Reshaping a nanobody against a PadR family regulator

The target was a PadR family transcriptional regulator from Comamonadaceae, possibly a single domain of the full protein. Its binding site was mostly helical, with flanking loops, and mixed hydrophobic side chains with polar and charged ones.

Target sequence: MNAHQKLSPRHARVIQALLPGNWVIREALDRVAGSSNGPDVIYQLRGKFGYDAIESERIEAVDRDGKACQVGRYRLTQQGRERLAQISANANTHGEAAA

Starting nanobody: QVQLVESGGGLVQAGDSLRLSCAASGRTFSNYPMGWFRQALGKEREFVAVIIWSLDLPYYTDSVKGRFTISRDNAKNTVYLQMNSLKPEDTAVYYCARGGSGNKLSALLDGRPAYWGQGTQVTVSS

Computed backbone of the complex, before any changes:
């Protein structure tokens, strides 16, 4: 693809996990990314597809010791799904229309 | 108008492989997602796989992950579904689908693509 839409394997795996539109908790995101910093991947994807492409929130949960905690979770928005398909289409569409 | 023509279906035994093809006619831009759905007798049509053309990114339903591979040939405007290790539960009519303008990917993933093919039967006997 073009340089702006080239995905690393890590980015590709995170996008695939988000594609259903379901919430993905931070721990699952880290596992899919293959690193302890899934939120950095989210930051980078927002840079590629727009901040509104991925919704995030913190929710209350209970850790393995029964203690209350908060966990982050993420999902791909409708706008994000559209952005995944749009990329260099404007340039290609313009050139193809001129041809 | 876009027309989608599937081919490659047939009768095979469990464990066999088949390769489906979907040729797209008309004006096709490389940034339209294309995918495969299937409909078993008496069931609703279900998502199988999509390739997000702009990212060259495949995505599969869980039941076929690791067995099926979606790919494309931009020069031929053709999408393929390589189906390995086929099981009787894979028996269905397989439909090619393409996203349309606007909500190309969302509509496709939600089972409402802009364009459907006519379908090709895949039958897997035990």
């Amino acid at each position: 693809m073009n340089a702006h839409q080239k995905l690393s394997p890590r980015h590709a795996r995170v996008i695939q996990a988000l594609l259903p539109g379901n919430w993905v908790i931070r721990e699952a995101l880290d596992r899919v990314a293959g690193s302890s910093n899934g939120p950095d991947v989210i930051y980078q994807l927002r840079g590629k597809f727009g901040y509104d492409a991925i919704e995030s929130e913190r929710i209350e949960a209970v850790d393995r010791d029964g203690k209350a905690c908060q966990v982050g979770r993420y999902r791909l928005t409708q706008q994000g799904r559209e952005r995944l398909a749009q990329i260099s289409a404007n340039a290609n569409t313009h050139g193809e229309a001129a041809a | 108008q876009v027309q989608l023509v599937e081919s490659g279906g047939g009768l095979v035994q469990a464990g066999d492989s088949l390769r489906l093809s979907c040729a797209a006619s008309g004006r096709t831009f490389s940034n339209y997602p294309m995918g495969w759905f299937r409909q078993a007798l008496g069931k609703e049509r279900e998502f199988v796989a999509v390739i997000i053309w702009s990212l060259d990114l495949p995505y599969y339903t869980d039941s076929v992950k690791g067995r099926f591979t979606i790919s494309r040939d931009n020069a031929k405007n053709t999408v393929y579904l390589q189906m390995n290790s086929l099981k009787p539960e894979d028996t269905a009519v397989y439909y090619c689908a393409r996203g349309g303008s606007g909500n190309k990917l969302s509509a496709l993933l939600d089972g409402r693509p802009a364009y459907w093919g006519q379908g090709t039967q895949v039958t897997v006997s035990s």

Every structure and outcome here was computed, and none was measured. Residues are numbered sequentially along each chain, without an antibody numbering scheme.

The nanobody's CDR2 loop initially lay against target residues including Leu7, Gln16, Leu19 and Leu84, while CDR3 met Gln78, Arg81 and Ala85. Each candidate was built on and compared with the best design so far, called the template.

The first candidate, Ser106→Gln in CDR3, was predicted to form the complex far less readily. Serine had hydrogen-bonded to the target's Gln78. Glutamine can make such bonds too, but no reliable pose emerged, perhaps because it was too long for the space.

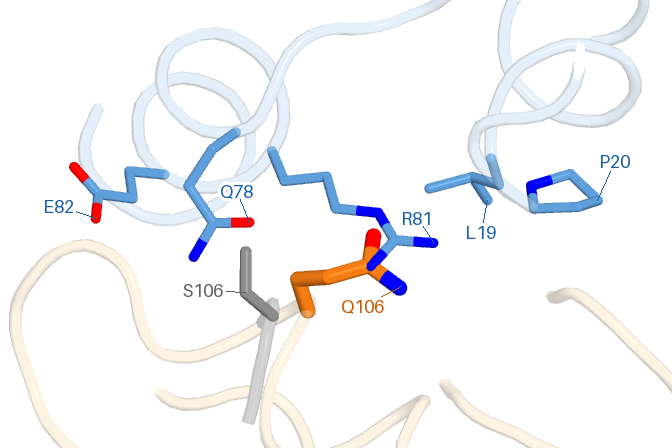
Ser106→Gln overlaid on the earlier pose near target Gln78, Arg81 and Glu82, with the old side chain gray, the new one orange and target residues blue. These views use one predicted model apiece and draw its polar contacts as dashes; the text follows the consensus of the predictions, so the two can differ.

Leu109→Arg, also in CDR3, sent predicted binding sharply downward. Leucine had rested against the target's Arg81, so the replacement probably traded a hydrophobic contact for two neighboring positive charges. The complex could not be modelled with confidence.

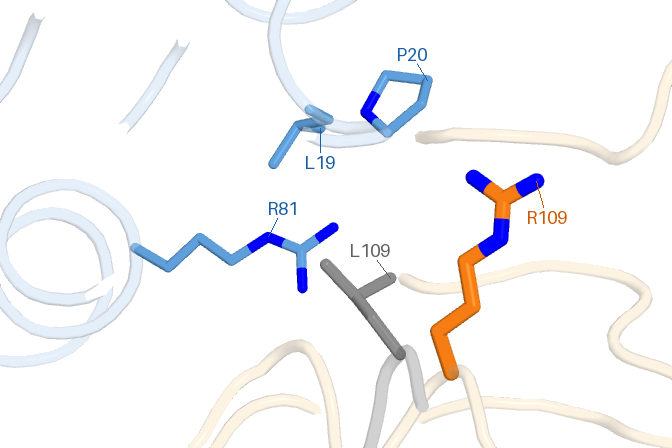
Leu109→Arg overlaid on the earlier pose near target Leu19, Pro20 and Arg81.

The model suggested that Ser30→Asp/Leu55→Val raised affinity, and this candidate became the template. Position 30, in CDR1, had no steady target contact either way. In CDR2, the smaller valine kept leucine's hydrophobic contacts with the target's Leu7, Phe49 and Leu84. Nearby, the binder's Trp53 gained contact with target His4, and its Ser54 formed a backbone-to-backbone hydrogen bond with target Gln5. The loop may have settled closer, though neither replacement could be credited alone.

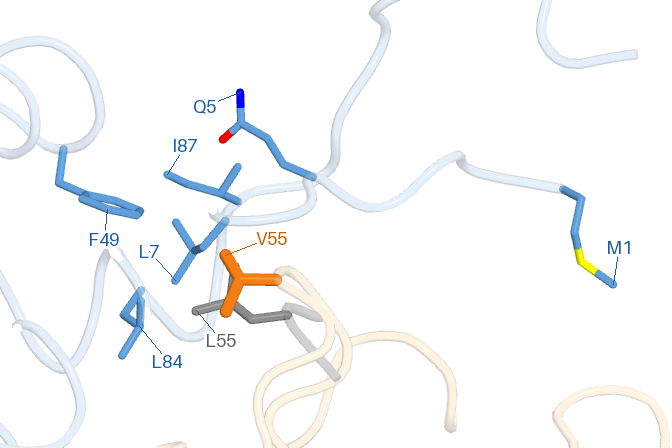
Leu55→Val with target Leu7, Phe49 and Leu84.

With Pro58→Thr in CDR2, the complex was expected to form more readily, and the replacement was kept. Both residues hydrogen-bonded through their backbone to the target's Gln16, while the binder's Leu57 lost contact with target Leu7. Removing proline's ring can relax a backbone, but the contacts did not explain the gain.

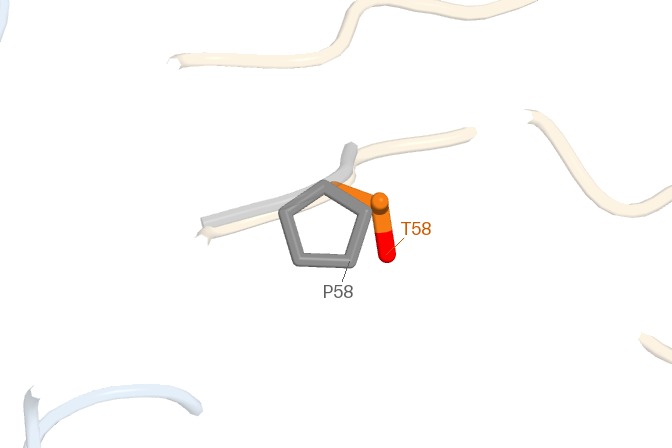
Pro58→Thr, with no target residue close enough to be drawn.

For Ser106→Asp, computed binding fell steeply. In this template, serine hydrogen-bonded to the target's Glu82 through both side chain and backbone. Aspartate gave no dependable pose, plausibly because it replaced a hydrogen-bond donor with a negative charge beside another.

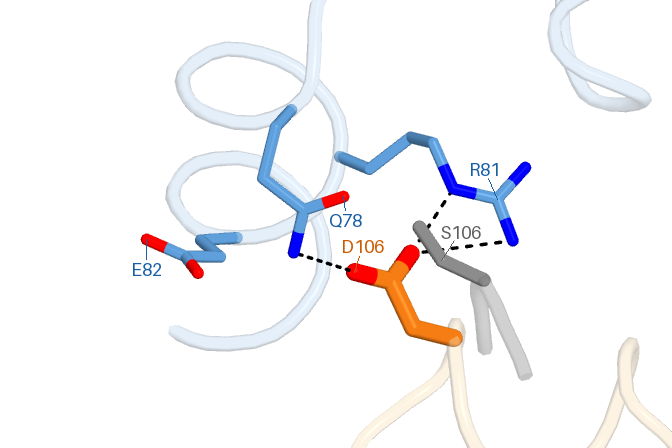
Ser106→Asp with target Gln78, Arg81 and Glu82.

Asn103→Ser in CDR3 left modelled affinity higher than before and was carried forward. Asparagine had only grazed the target's Gln78 and Glu82, whereas serine hydrogen-bonded to Glu82. The side chain of the binder's Ser106 switched from Glu82 to target Arg81, bonding to it and lying against it, and binder Val55 lost contact with target Leu84. The shorter residue seemed to let each serine serve its own charged partner.

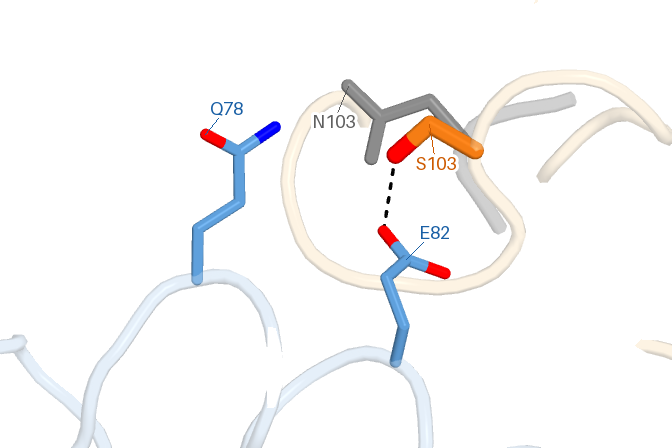
Asn103→Ser with target Gln78 and Glu82.

A binder carrying Leu57→Ile/Leu109→Ile was predicted to associate far less readily. In CDR2, Leu57 had nestled against the target's Ala12, Ile15 and Gln16, while Leu109 now touched target Leu19 as well as Arg81. Isoleucine is similarly hydrophobic but branches nearer the backbone, which might have spoiled either fit. No convincing pose remained.

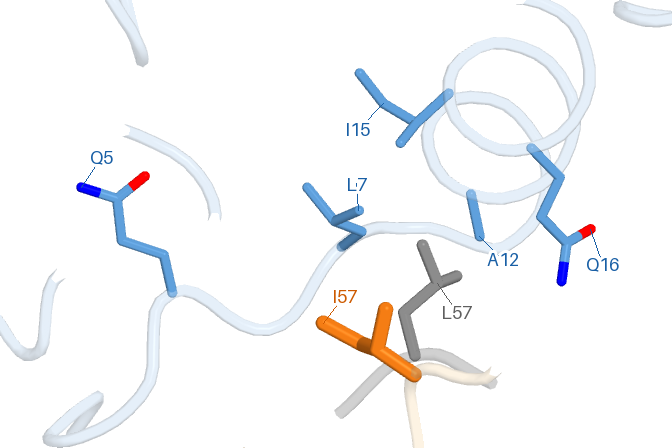
Leu57→Ile overlaid on the earlier pose near target Ala12, Ile15 and Gln16.

Leu109→Phe brought a large drop in predicted binding. The ring still contacted the target's Leu19 and Arg81, but Arg81 lost its salt bridge with the binder's Asp110 and its contacts with binder Ser106, which returned to target Glu82. The extra bulk apparently disturbed the polar network around the arginine.

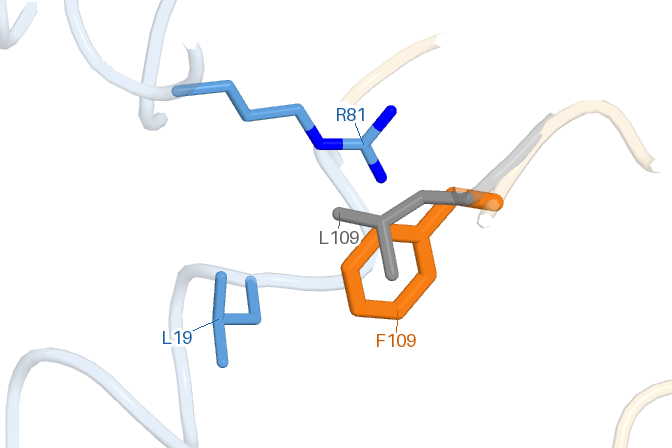
Leu109→Phe with target Leu19 and Arg81.

According to the model, Tyr59→Leu/Leu105→Phe left affinity much lower, with no trustworthy pose. Tyr59 in CDR2 had covered the target's Gln16, Leu19 and Pro20. Leu105 in CDR3 had lain against target Arg81 and Leu84, with its backbone bonded to Glu82. Either losing one ring or accommodating the other could have been responsible.

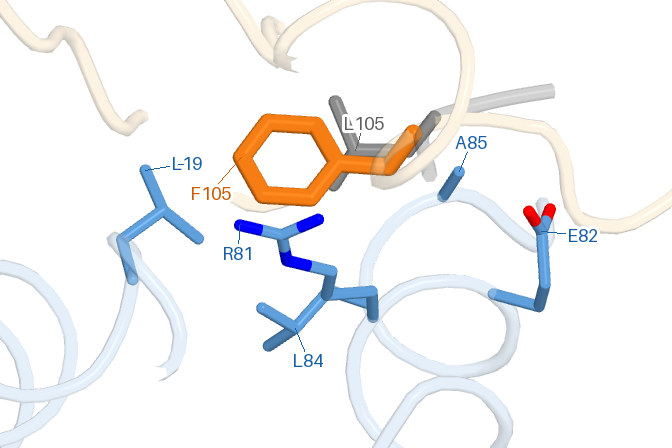
Leu105→Phe overlaid on the earlier pose near target Arg81, Glu82 and Leu84.

After Asp30→Asn/Ser103→Lys, the complex was expected to form less readily. Position 30 just brushed the target's Ile87 in both forms. Lysine, despite its complementary charge, lost serine's hydrogen bond to target Glu82 and only skimmed that residue and Gln78. The binder's Ser106 again left Arg81 for Glu82, while its Trp53 and Val55 gained contacts with target Ile87 and Leu84, respectively. Undoing the serine arrangement was a plausible cost, although lysine was not tried alone.

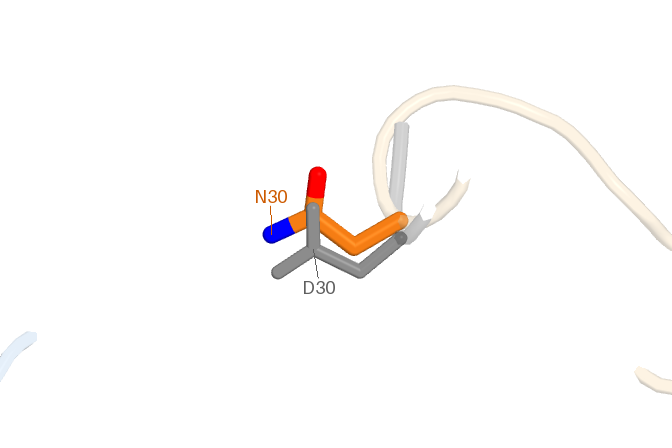
Asp30→Asn, with no target residue close enough to be drawn.

Predicted binding dropped sharply with Leu57→Phe/Ser106→Arg, and the model could not place the binder reliably. Phenylalanine may have crowded leucine's spot by the target's Ala12, Ile15 and Gln16. Arginine put a long, positive side chain where serine had bonded to target Arg81. Their effects could not be separated.

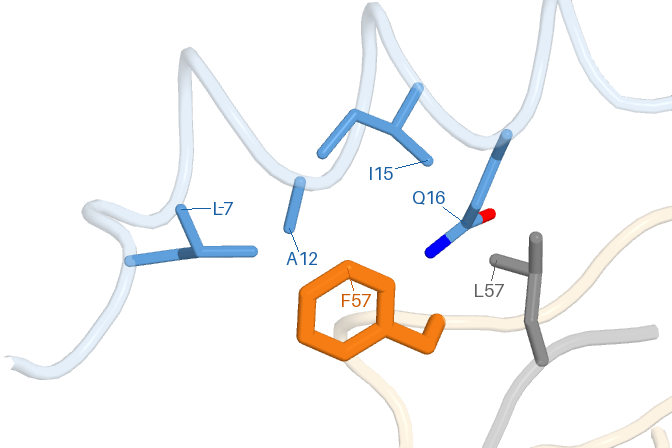
Leu57→Phe with target Leu7, Ala12, Ile15 and Gln16.

The model suggested that Leu57→Ile alone left affinity far lower. Leucine's contacts with the target's Ala12, Ile15 and Gln16 gave way to an uncertain pose, implying that shape mattered here beyond hydrophobicity. This replacement could have accounted for the earlier double-isoleucine result, leaving isoleucine at 109 unresolved.

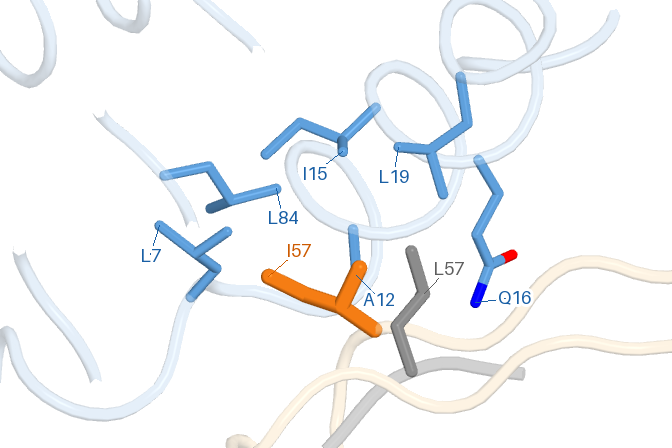
Leu57→Ile with target Ala12, Ile15 and Gln16.

Given Ser54→Thr/Val55→Gln, the binder was predicted to engage much less readily, without a credible pose. Ser54 had hydrogen-bonded to the backbones of the target's Gln5 and Leu84 and touched Ala85, while Val55 sat against target Leu7 and Phe49. An added methyl group in close quarters, or a polar amide on a hydrophobic patch, might have caused the loss.

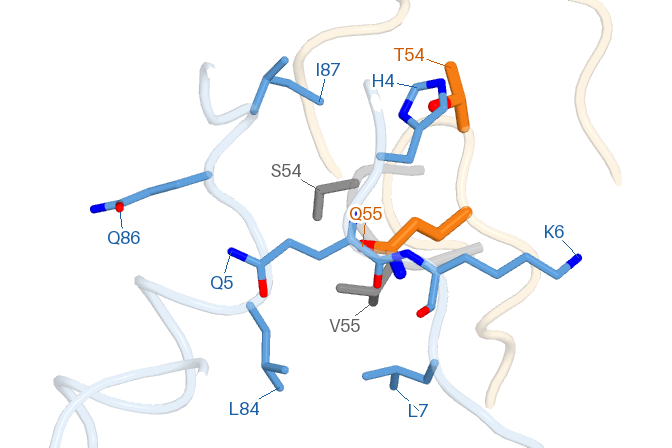
Ser54→Thr/Val55→Gln overlaid on the earlier pose near target Gln5, Leu7 and Leu84.

For Tyr59→Met, computed binding went steeply downward and no firm pose was found. Like the leucine tried earlier, methionine lacked the flat ring that had spanned the target's Gln16, Leu19 and Pro20, suggesting that this surface suited a broad aromatic side chain.

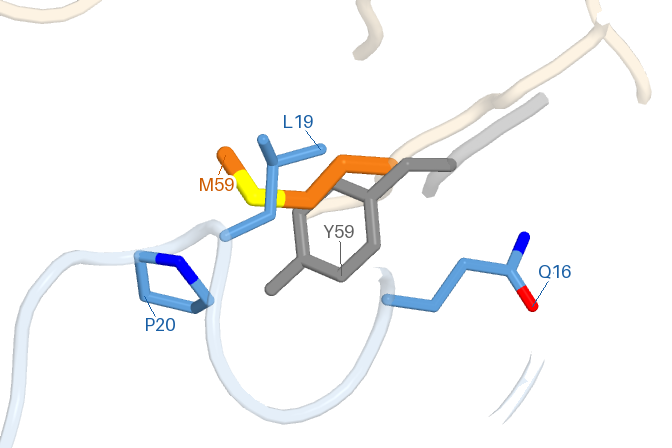
Tyr59→Met with target Gln16, Leu19 and Pro20.

Leu105→Lys left modelled affinity far below the template's, with the binder's placement uncertain. Leucine had fitted against the target's Arg81 and Leu84 while its backbone bonded to Glu82. Lysine probably packed less well and brought a positive charge close to the arginine.

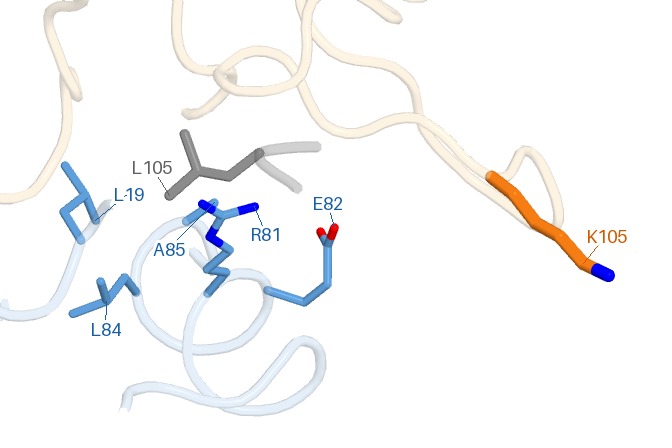
Leu105→Lys overlaid on the earlier pose near target Arg81, Glu82 and Leu84.

With Ser106→Gly, the complex was predicted to form less readily. Glycine lost serine's hydrogen bonds to the target's Arg81 and Glu82 and scarcely reached Arg81, although the binder's Val55 regained target Leu84. The decline was milder than with larger residues here, suggesting that the position needed both small size and a hydroxyl.

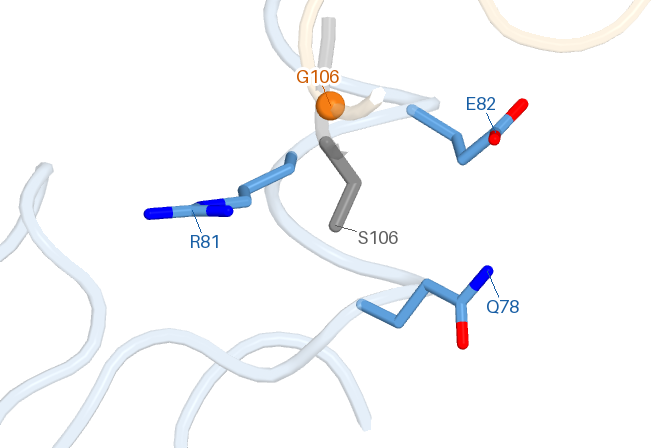
Ser106→Gly with target Gln78, Arg81 and Glu82.

The best design overall carried Ser30→Asp/Leu55→Val/Pro58→Thr/Asn103→Ser. It had a confidently modelled interface and was predicted to bind far better than the starting nanobody.

Final nanobody: QVQLVESGGGLVQAGDSLRLSCAASGRTFDNYPMGWFRQALGKEREFVAVIIWSVDLTYYTDSVKGRFTISRDNAKNTVYLQMNSLKPEDTAVYYCARGGSGSKLSALLDGRPAYWGQGTQVTVSS

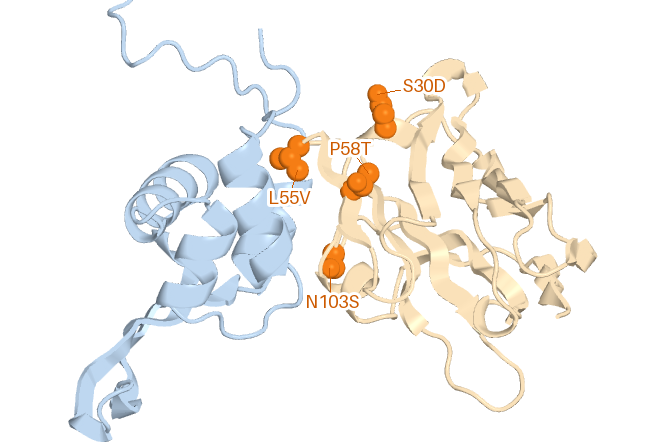
The final complex, with the target pale blue, the binder pale orange and side chains that differ from the start as orange spheres.

In CDR2, the predictions favored leucine at 57 against the target's Ala12, Ile15 and Gln16, and tyrosine at 59 across Gln16, Leu19 and Pro20. Threonine was preferred to proline at 58. With less certainty, since these positions changed only in pairs, they favored serine at 54 for bonding to the target backbone and a compact hydrophobic residue at 55 against target Leu7 and Phe49.

In CDR3, the predictions centered on the target's Arg81 and Glu82. They favored serines at 103 and 106 for hydrogen bonds, leucines at 105 and 109 for packing, and an intact salt bridge from the binder's Asp110. The changes they argued against were positive charges beside Arg81, anything larger or smaller than serine at 106, a bulky ring at 109, early branching at 57 and loss of the ring at 59.